Student: The target is a PIN domain nuclease from Archaea, and the binder is a 79-residue minibinder.

Target sequence: MAEYLLDASALLPLILQLGHEVFDHVSRLVALTLTPYEVGNALWKEALTGRVRRVEPVAQLLHEFLKSIKLLDVRDSWTRVVELAVEEKLTFYDAAYIYVSRVEKLILVSEDADLLKRGAIKTSELVEKLRGTQL

Starting binder: GPLRFKFQLRPDLVLTLAISPVQVDGKPKIRFMAIWFRVGDDGEREVDALKILDVDPSPESAEAALREIGRVSEEVLRR

Folding the sequences together gives this model.
Amino acid sequence: MAEYLLDASALLPLILQLGHEVFDHVSRLVALTLTPYEVGNALWKEALTGRVRRVEPVAQLLHEFLKSIKLLDVRDSWTRVVELAVEEKLTFYDAAYIYVSRVEKLILVSEDADLLKRGAIKTSELVEKLRGTQL
Amino acid sequence: GPLRFKFQLRPDLVLTLAISPVQVDGKPKIRFMAIWFRVGDDGEREVDALKILDVDPSPESAEAALREIGRVSEEVLRR
């Protein structure tokens, strides 16, 4: 049963911290159909700035991870997401994540300050919860 | 679950390997998933290489997979 909704900012940090272990938890993790496009664009930017030295292996690892998790969409709730975005002064993209996390009762995981303010947890906190690690 | 191995190839370079059964187009395969991590002084990890090899469940195919992983390890060590 899914427990956590990942936004694009959480995927690479999660995979880099967990490595192979991330695949032990794929049934607990979901993202949105939007997320692969956001991550693809983010990785492209990282390659252009030189912040990722070897883009191909990172892209392949992200691909395997994204194939292994369920992706949710807002197709049947699209107007409610628009209303949420306008009411709470969010981008449509942030509103989609917040809407889905509320309706599906998922814990949102993000490095984005706007989402963290709204109850998301950081990737490092997710890693601790997945491992059951004591600090 | 998956068999997992960690090889410290160099102080700043770690090979992690997971071996697990998978289905590829409905056929049983053995997946060798190798990730080479380069580790900075601050503990930050970067992915230096990745190999995913889905092979027939036979000793010959497993040996070939390990040989390819060894070949890539030699390449990564030269970087």

Where does the binder sit?

Tutor: On a mostly helical surface. One part runs from the target's Ile15 to Asp24 and includes His20. The other has the target's Pro57, Val58, Gln60, Leu61 and Glu64, with Arg53 and Arg54 in a neighboring loop. The binder meets it mainly with four strands. All structures and changes in binding here are predictions, not measurements. Each mutant is compared with the parent, the best design so far.

Student: What does R4T/M33T/R79E do?

Tutor: The predicted effect is strongly negative. In the parent, binder Arg4 hydrogen-bonds to the backbone of target His20 and pairs with Asp24. Binder Met33 rests against His20 and Phe23, and binder Arg79 against Arg54. The mutant has no reliable pose. Short threonines may fail to reach the target, but the mutations cannot be judged separately.

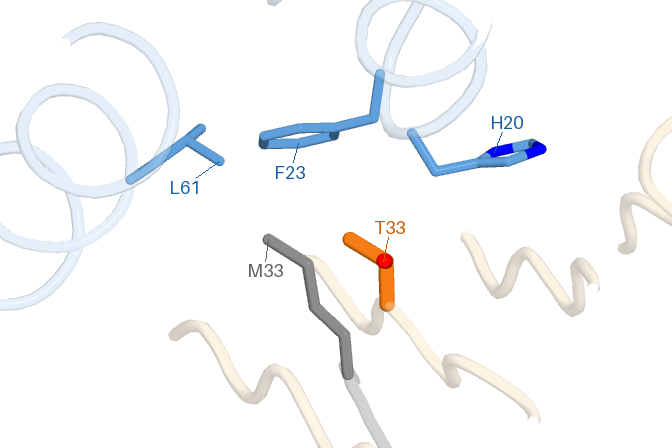
M33T beside target His20, Phe23 and Leu61, with the old side chain gray, the new one orange and the target's residues blue. Throughout, dashed lines are the polar contacts of just the one model drawn; the text goes by what most predictions agree on, which may be fewer bonds.

Student: And R31L/R38E/L50I?

Tutor: It has a large negative predicted effect and cannot be placed with confidence. Leucine cannot keep binder Arg31's salt bridge to target Glu64, and isoleucine may fit differently from Leu50 against target Pro57, Gln60 and Leu61. Removing a like charge near target Arg53 with R38E does not rescue the combination.

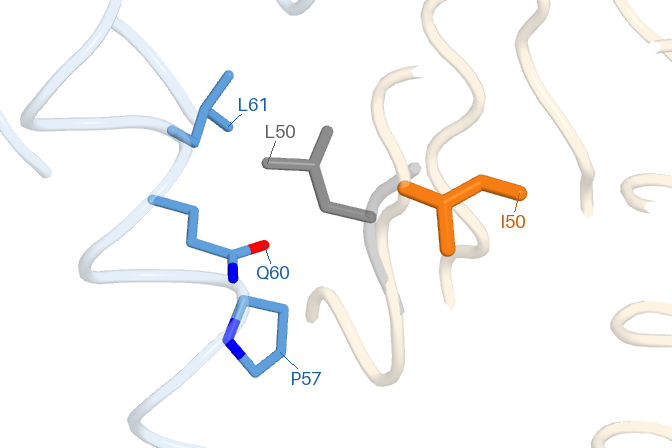
L50I, overlaid on the parent's pose, with target Pro57, Gln60 and Leu61.

Student: What about L17I/A34M/R38L?

Tutor: The predicted effect is neutral, so the parent stays. Binder positions 17 and 34 have little target contact before or after, and Leu38 removes the like charge near target Arg53. Binder Thr16 and Met33 lose hydrogen bonds to target His20, while Arg4 gains one and Phe37 settles against target Gly19. These changes may cancel.

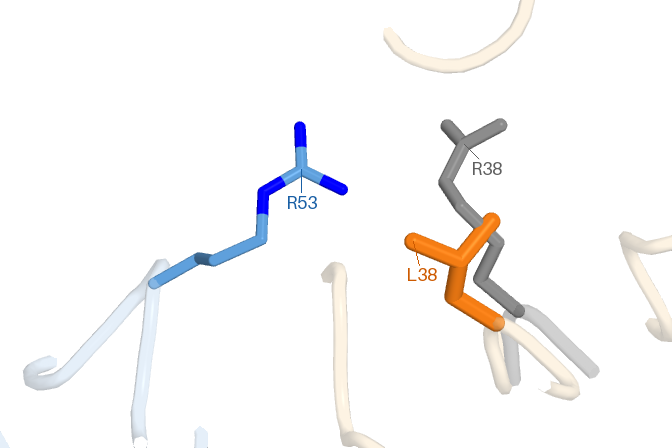
R38L near target Arg53.

Student: How does R4V/L17E/A49N fare?

Tutor: The prediction is strongly negative. Binder Val4 still lies against target His20, but it lacks arginine's hydrogen bond to that backbone and its salt bridge to Asp24. That is a plausible cause, although Glu17 and Asn49, which hardly meet the target, could disturb the binder itself.

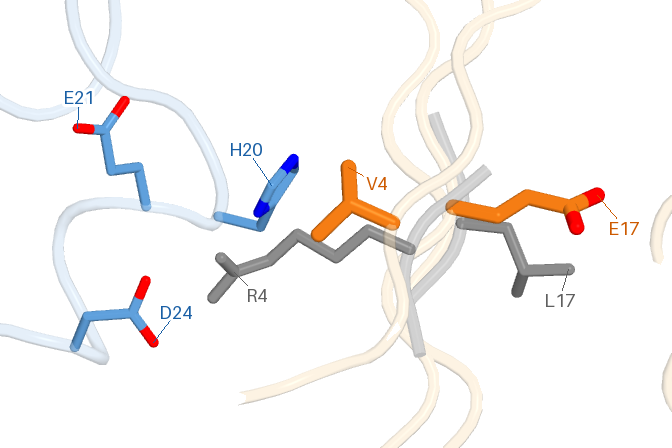
R4V and L17E with target His20, Glu21 and Asp24.

Student: What happens with L17T/F37R?

Tutor: Its predicted effect is negative. Binder Phe37 only grazes the target, whereas Arg37 hydrogen-bonds to the backbone of target Leu16, and binder Glu46 gains contacts with target Val52 and Arg53. Thr17 remains peripheral. However, binder Arg4 loses its packing and backbone bond with target His20, which may outweigh the gains.

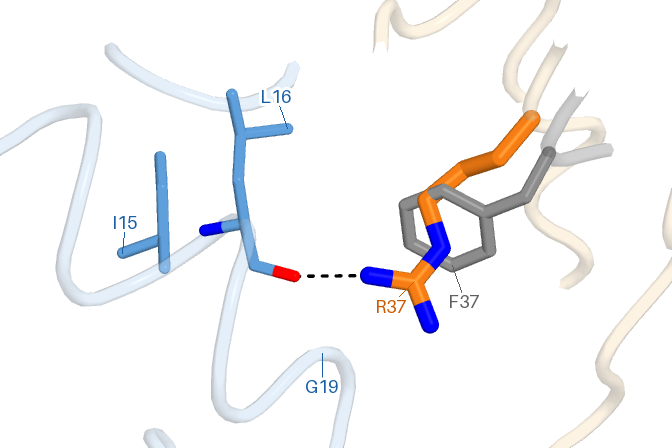
F37R with target Ile15, Leu16 and Gly19.

Student: And F37Y/A49G?

Tutor: This also comes out negative in the prediction. Like the old residues, binder Tyr37 just brushes target Leu16 and Gly19, and Gly49 brushes Pro57. Binder Thr16 and Met33 lose backbone hydrogen bonds to target His20, while Arg4 gains a bond to it. A neutral mutant showed similar shifts, so contacts alone do not explain this.

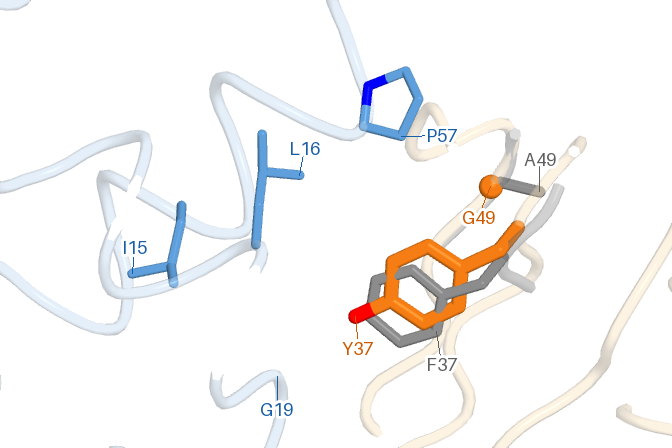
F37Y and A49G with target Ile15, Leu16, Gly19 and Pro57.

Student: What does V47I/D48E do in the fourth strand?

Tutor: The predicted effect is positive, and this becomes the parent. Binder Ile47 keeps valine's contacts with target Pro57 and Val58 and also reaches Leu16. Binder Glu48 forms salt bridges with target Arg53 and Arg54, where aspartate reached only Arg53. Each side chain gains a carbon and keeps its chemistry, which probably improves the fit, though neither is tested alone. Meanwhile, binder Thr16 loses its hydrogen bonds to target His20, and Arg4 trades its bond to the His20 backbone for another to that residue.

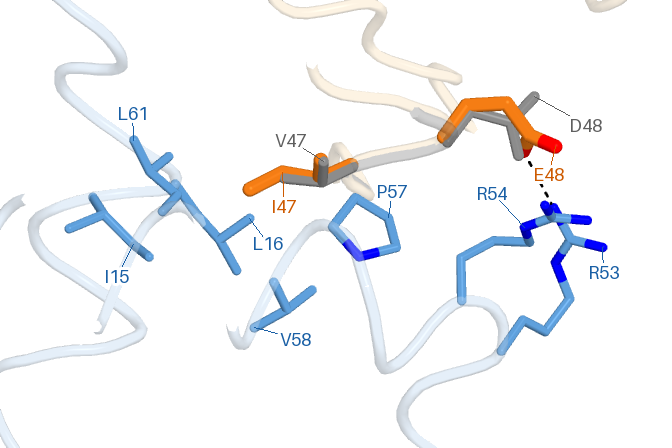
V47I and D48E with target Leu16, Arg53, Arg54, Pro57 and Val58.

Student: What comes of A18V/I35L on that parent?

Tutor: A negative predicted effect. Binder Ile35 lies against target Gly19, His20 and Leu61, but leucine loses the His20 contact. Binder Val18 touches His20 as alanine does, while Arg4 loses its packing and hydrogen bond there. The fit around this histidine seems sensitive to shape.

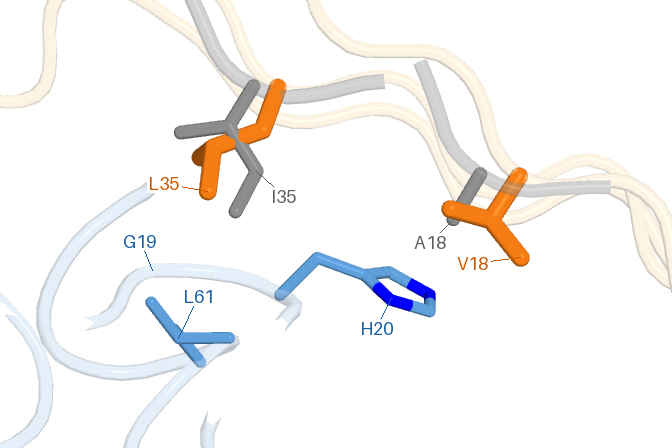
I35L and A18V with target Gly19, His20 and Leu61.

Student: How about A18S/D56E?

Tutor: The predicted effect is essentially nil, and neither mutation is kept. Binder Ser18 sits against target His20 like alanine, and loop position 56 has no lasting target contact. Binder Thr16 regains its hydrogen bonds to His20 and Arg4 returns to the His20 backbone, without a net benefit.

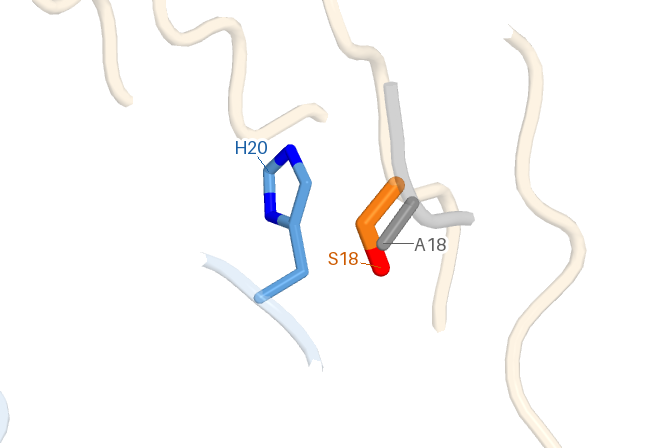
A18S beside target His20.

Student: And P2T/T16I?

Tutor: Here the prediction is negative. Binder Thr2 loses proline's faint contact with target Asp24. Binder Ile16 makes fuller contact with target His20 than threonine does in this parent, but it has no hydroxyl to offer a hydrogen bond. The contacts give no clear cause.

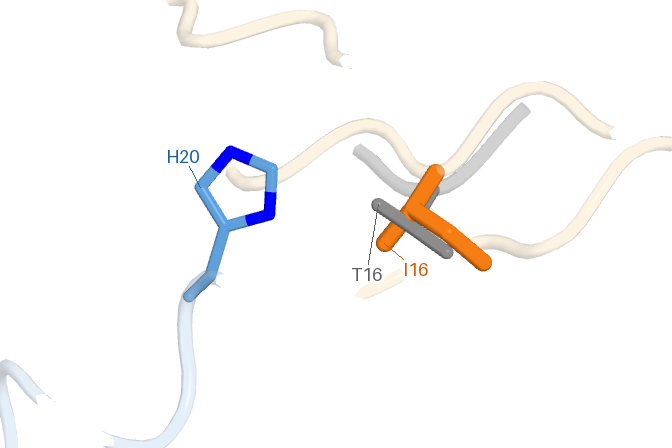
T16I beside target His20.

Student: What does I35T/R45I give?

Tutor: A strongly negative predicted effect, with no dependable pose. Threonine puts a smaller, polar group where binder Ile35 meets target Gly19, His20 and Leu61. Isoleucine lacks the side-chain donors of binder Arg45, which hydrogen-bonds to the backbone of target Leu16 and Gln17. Either loss could matter.

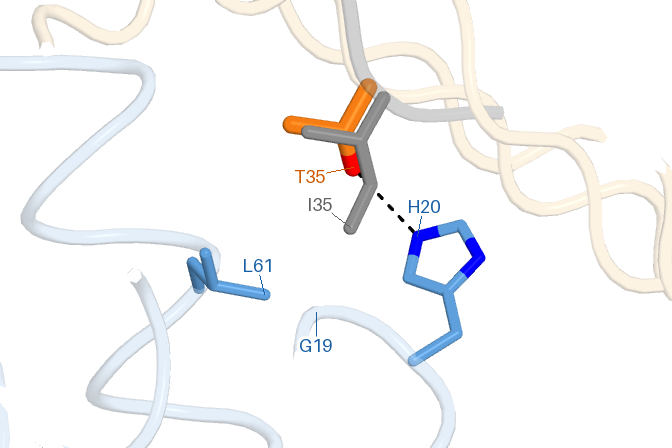
I35T with target Gly19, His20 and Leu61.

Student: What about A18S/K27R/W36Y?

Tutor: The predicted effect is positive, and all three mutations pass into the new parent. Binder Ser18 keeps alanine's contact with target His20, Thr16's hydrogen bonds to His20 return, and Arg4 shifts back to its backbone. Yet A18S/D56E does the same and is neutral. Binder positions 27 and 36 have no lasting target contact before or after, so they may act through the binder's own structure. The contacts leave the gain unexplained.

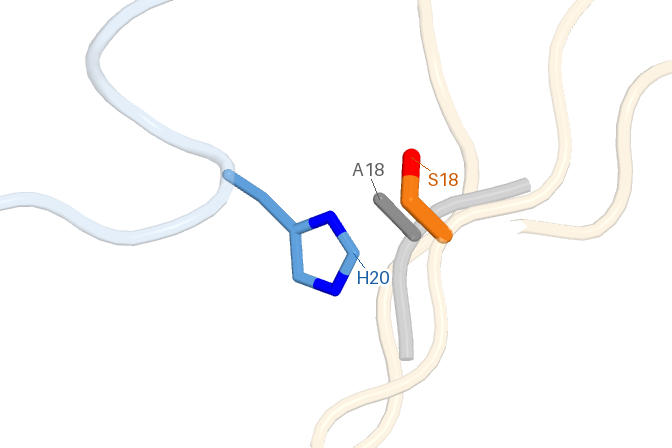
A18S next to target His20.

Student: How does I35K/R45M/L50K compare with this parent?

Tutor: Its predicted effect is strongly negative, and its position on the target is uncertain. Binder Ile35 and Leu50 both lie against target Leu61, so the lysines would bring charges into nonpolar packing, probably at a high cost. Met45 also lacks arginine's donors for the backbone of target Leu16 and Gln17.

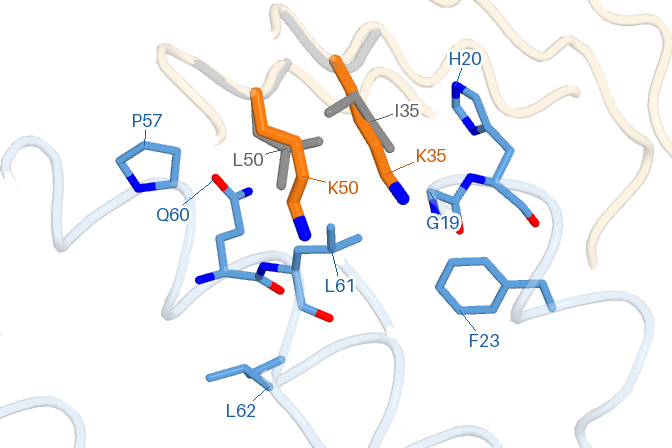
I35K and L50K, overlaid on the parent's pose, with target Gly19, His20, Pro57, Gln60 and Leu61.

Student: And M33H/E46D/A49Y?

Tutor: The prediction shows a large negative effect. Binder His33 hydrogen-bonds to target His20 and Glu64 but loses methionine's contact with Phe23, and binder Arg31's salt bridge to Glu64 disappears. The shorter Asp46 loses glutamate's salt bridge to target Arg53, while Tyr49 remains marginal. The new hydrogen bonds apparently cannot repay these losses.

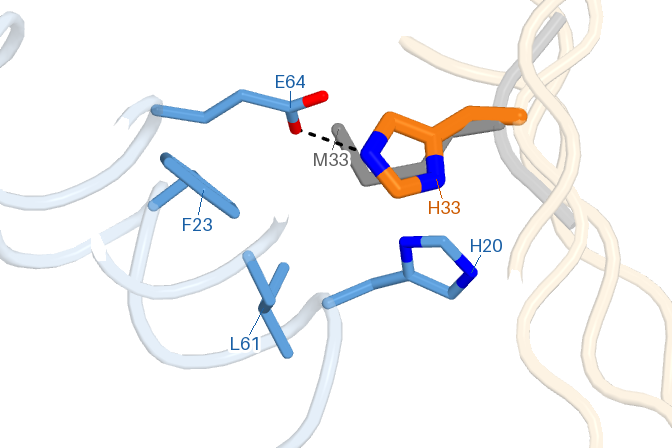
M33H with target His20, Phe23, Leu61 and Glu64.

Student: What happens with S18G/L50D/R79F?

Tutor: The predicted effect is strongly negative, and no trustworthy pose emerges. Aspartate would put a short, charged side chain where binder Leu50 covers target Pro57, Gln60 and Leu61, a likely mismatch. Gly18 also removes a side chain beside target His20, and Phe79 replaces the arginine lying against target Arg54.

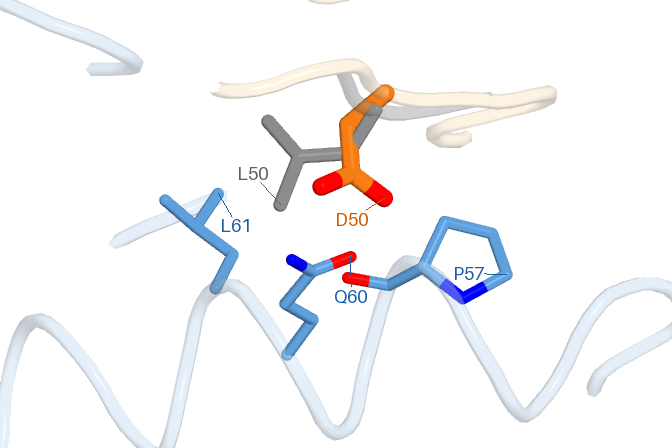
L50D, overlaid on the parent's pose, with target Pro57, Gln60 and Leu61.

Student: What about M33E/E46M/L50F?

Tutor: Strongly negative is the predicted effect here. Binder Phe50 keeps leucine's contacts and adds target Glu64, while binder Glu33 hydrogen-bonds to target His20 and still touches Phe23. But Met46 loses the salt bridge to target Arg53, and binder Arg45 lets go of the target's Gln17 backbone. Those losses, or a charge against Phe23, may outweigh the added contacts.

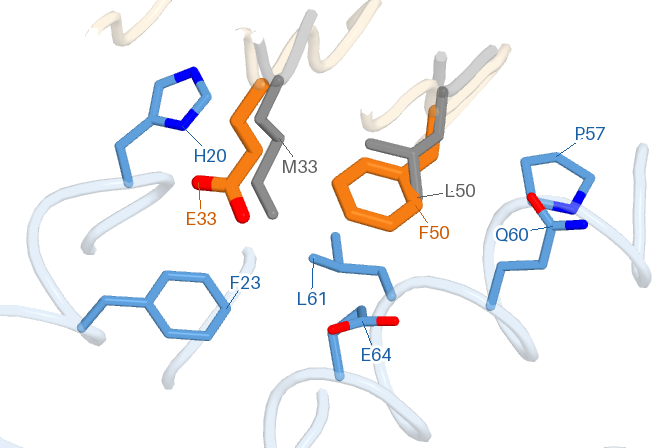
L50F and M33E with target His20, Phe23, Pro57, Gln60, Leu61 and Glu64.

Student: How does T16Q/I35V/L50H do?

Tutor: It has a large negative predicted effect, without a reliable placement. Glutamine may be too long to reproduce binder Thr16's hydrogen bonding with target His20. Val35 is smaller than isoleucine and His50 more polar than leucine, so both could weaken the packing around target Leu61.

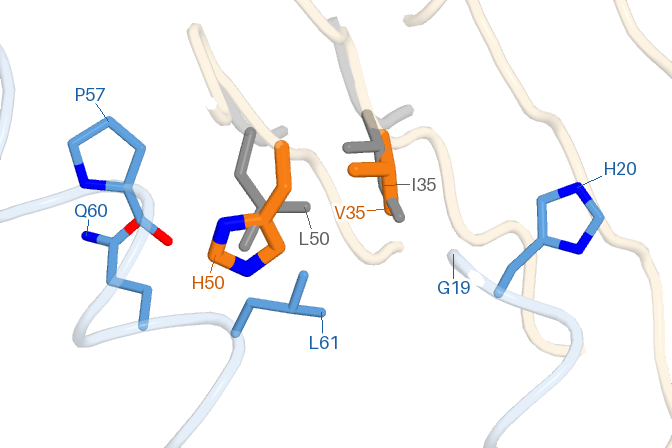
L50H and I35V with target Gly19, His20, Pro57, Gln60 and Leu61.

Student: And I35G/E46P/L50Q?

Tutor: The predicted effect is again strongly negative, with the pose unresolved. Gly35 removes a binder side chain from target Leu61, and Gln50 offers it a polar one. Pro46 cannot pair with target Arg53 as glutamate does, and proline and glycine may both destabilize the binder's strands.

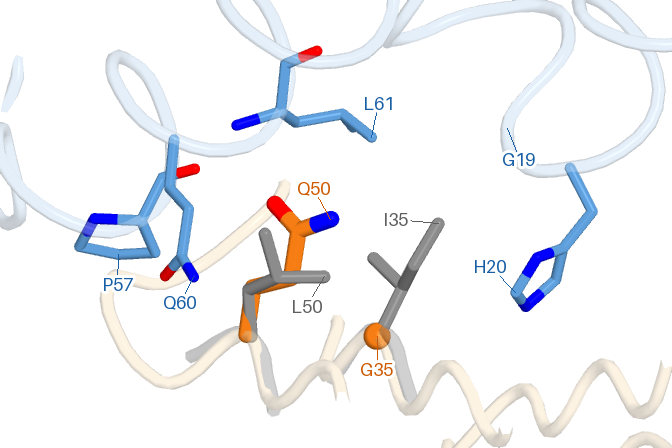
I35G and L50Q, overlaid on the parent's pose, with target Gly19, His20, Pro57, Gln60 and Leu61.

Student: What does S18D/I47R do?

Tutor: The prediction is strongly negative, and the binder finds no convincing pose. Arginine would bring a long, charged side chain to the nonpolar patch of target Leu16, Pro57 and Val58 that binder Ile47 covers. Asp18 adds a charge against target His20, where serine is neutral. Either could be responsible.

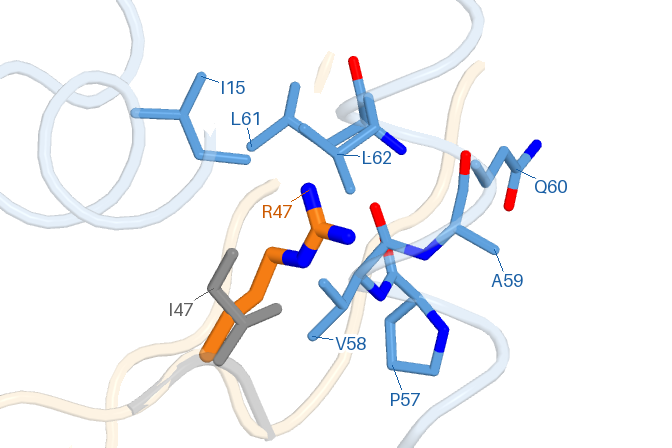
I47R, overlaid on the parent's pose, with target Ile15, Pro57, Val58 and Leu61.

Student: Which design is best overall?

Tutor: The one carrying A18S/K27R/W36Y/V47I/D48E. Its predicted effect relative to the start is strongly positive, and its interface is modelled with confidence.

Final binder: GPLRFKFQLRPDLVLTLSISPVQVDGRPKIRFMAIYFRVGDDGEREIEALKILDVDPSPESAEAALREIGRVSEEVLRR

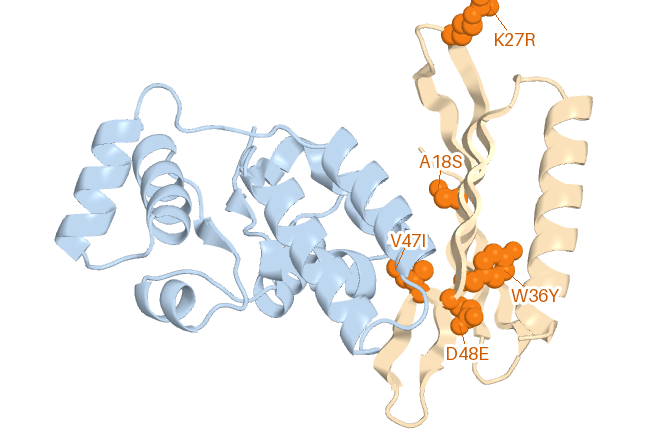
The whole final complex, with the target pale blue, the binder pale orange and side chains that differ from the start as orange spheres.

Student: What does this target want from a binder?

Tutor: The predictions favor a nonpolar center with polar partners around it, though every mutant combines mutations, so individual roles are inferred. In the center, binder Ile35, Ile47 and Leu50 cover the target's Leu16, Pro57, Val58 and Leu61, with Met33 against Phe23. Around target His20, they favor Arg4, which also pairs with Asp24, a hydrogen-bonding Thr16, and a small serine or alanine at binder position 18.

At the edges, they favor glutamates at binder positions 46 and 48, long enough to reach the target's Arg53 and, from 48, Arg54. Binder Arg31 supplies a charge for target Glu64, and Arg45 supplies donors for the backbone of target Leu16 and Gln17.

The predictions argue against putting charged or polar side chains into the center, shrinking or reshaping binder Ile35 and Leu50, and giving up salt bridges for extra contacts elsewhere.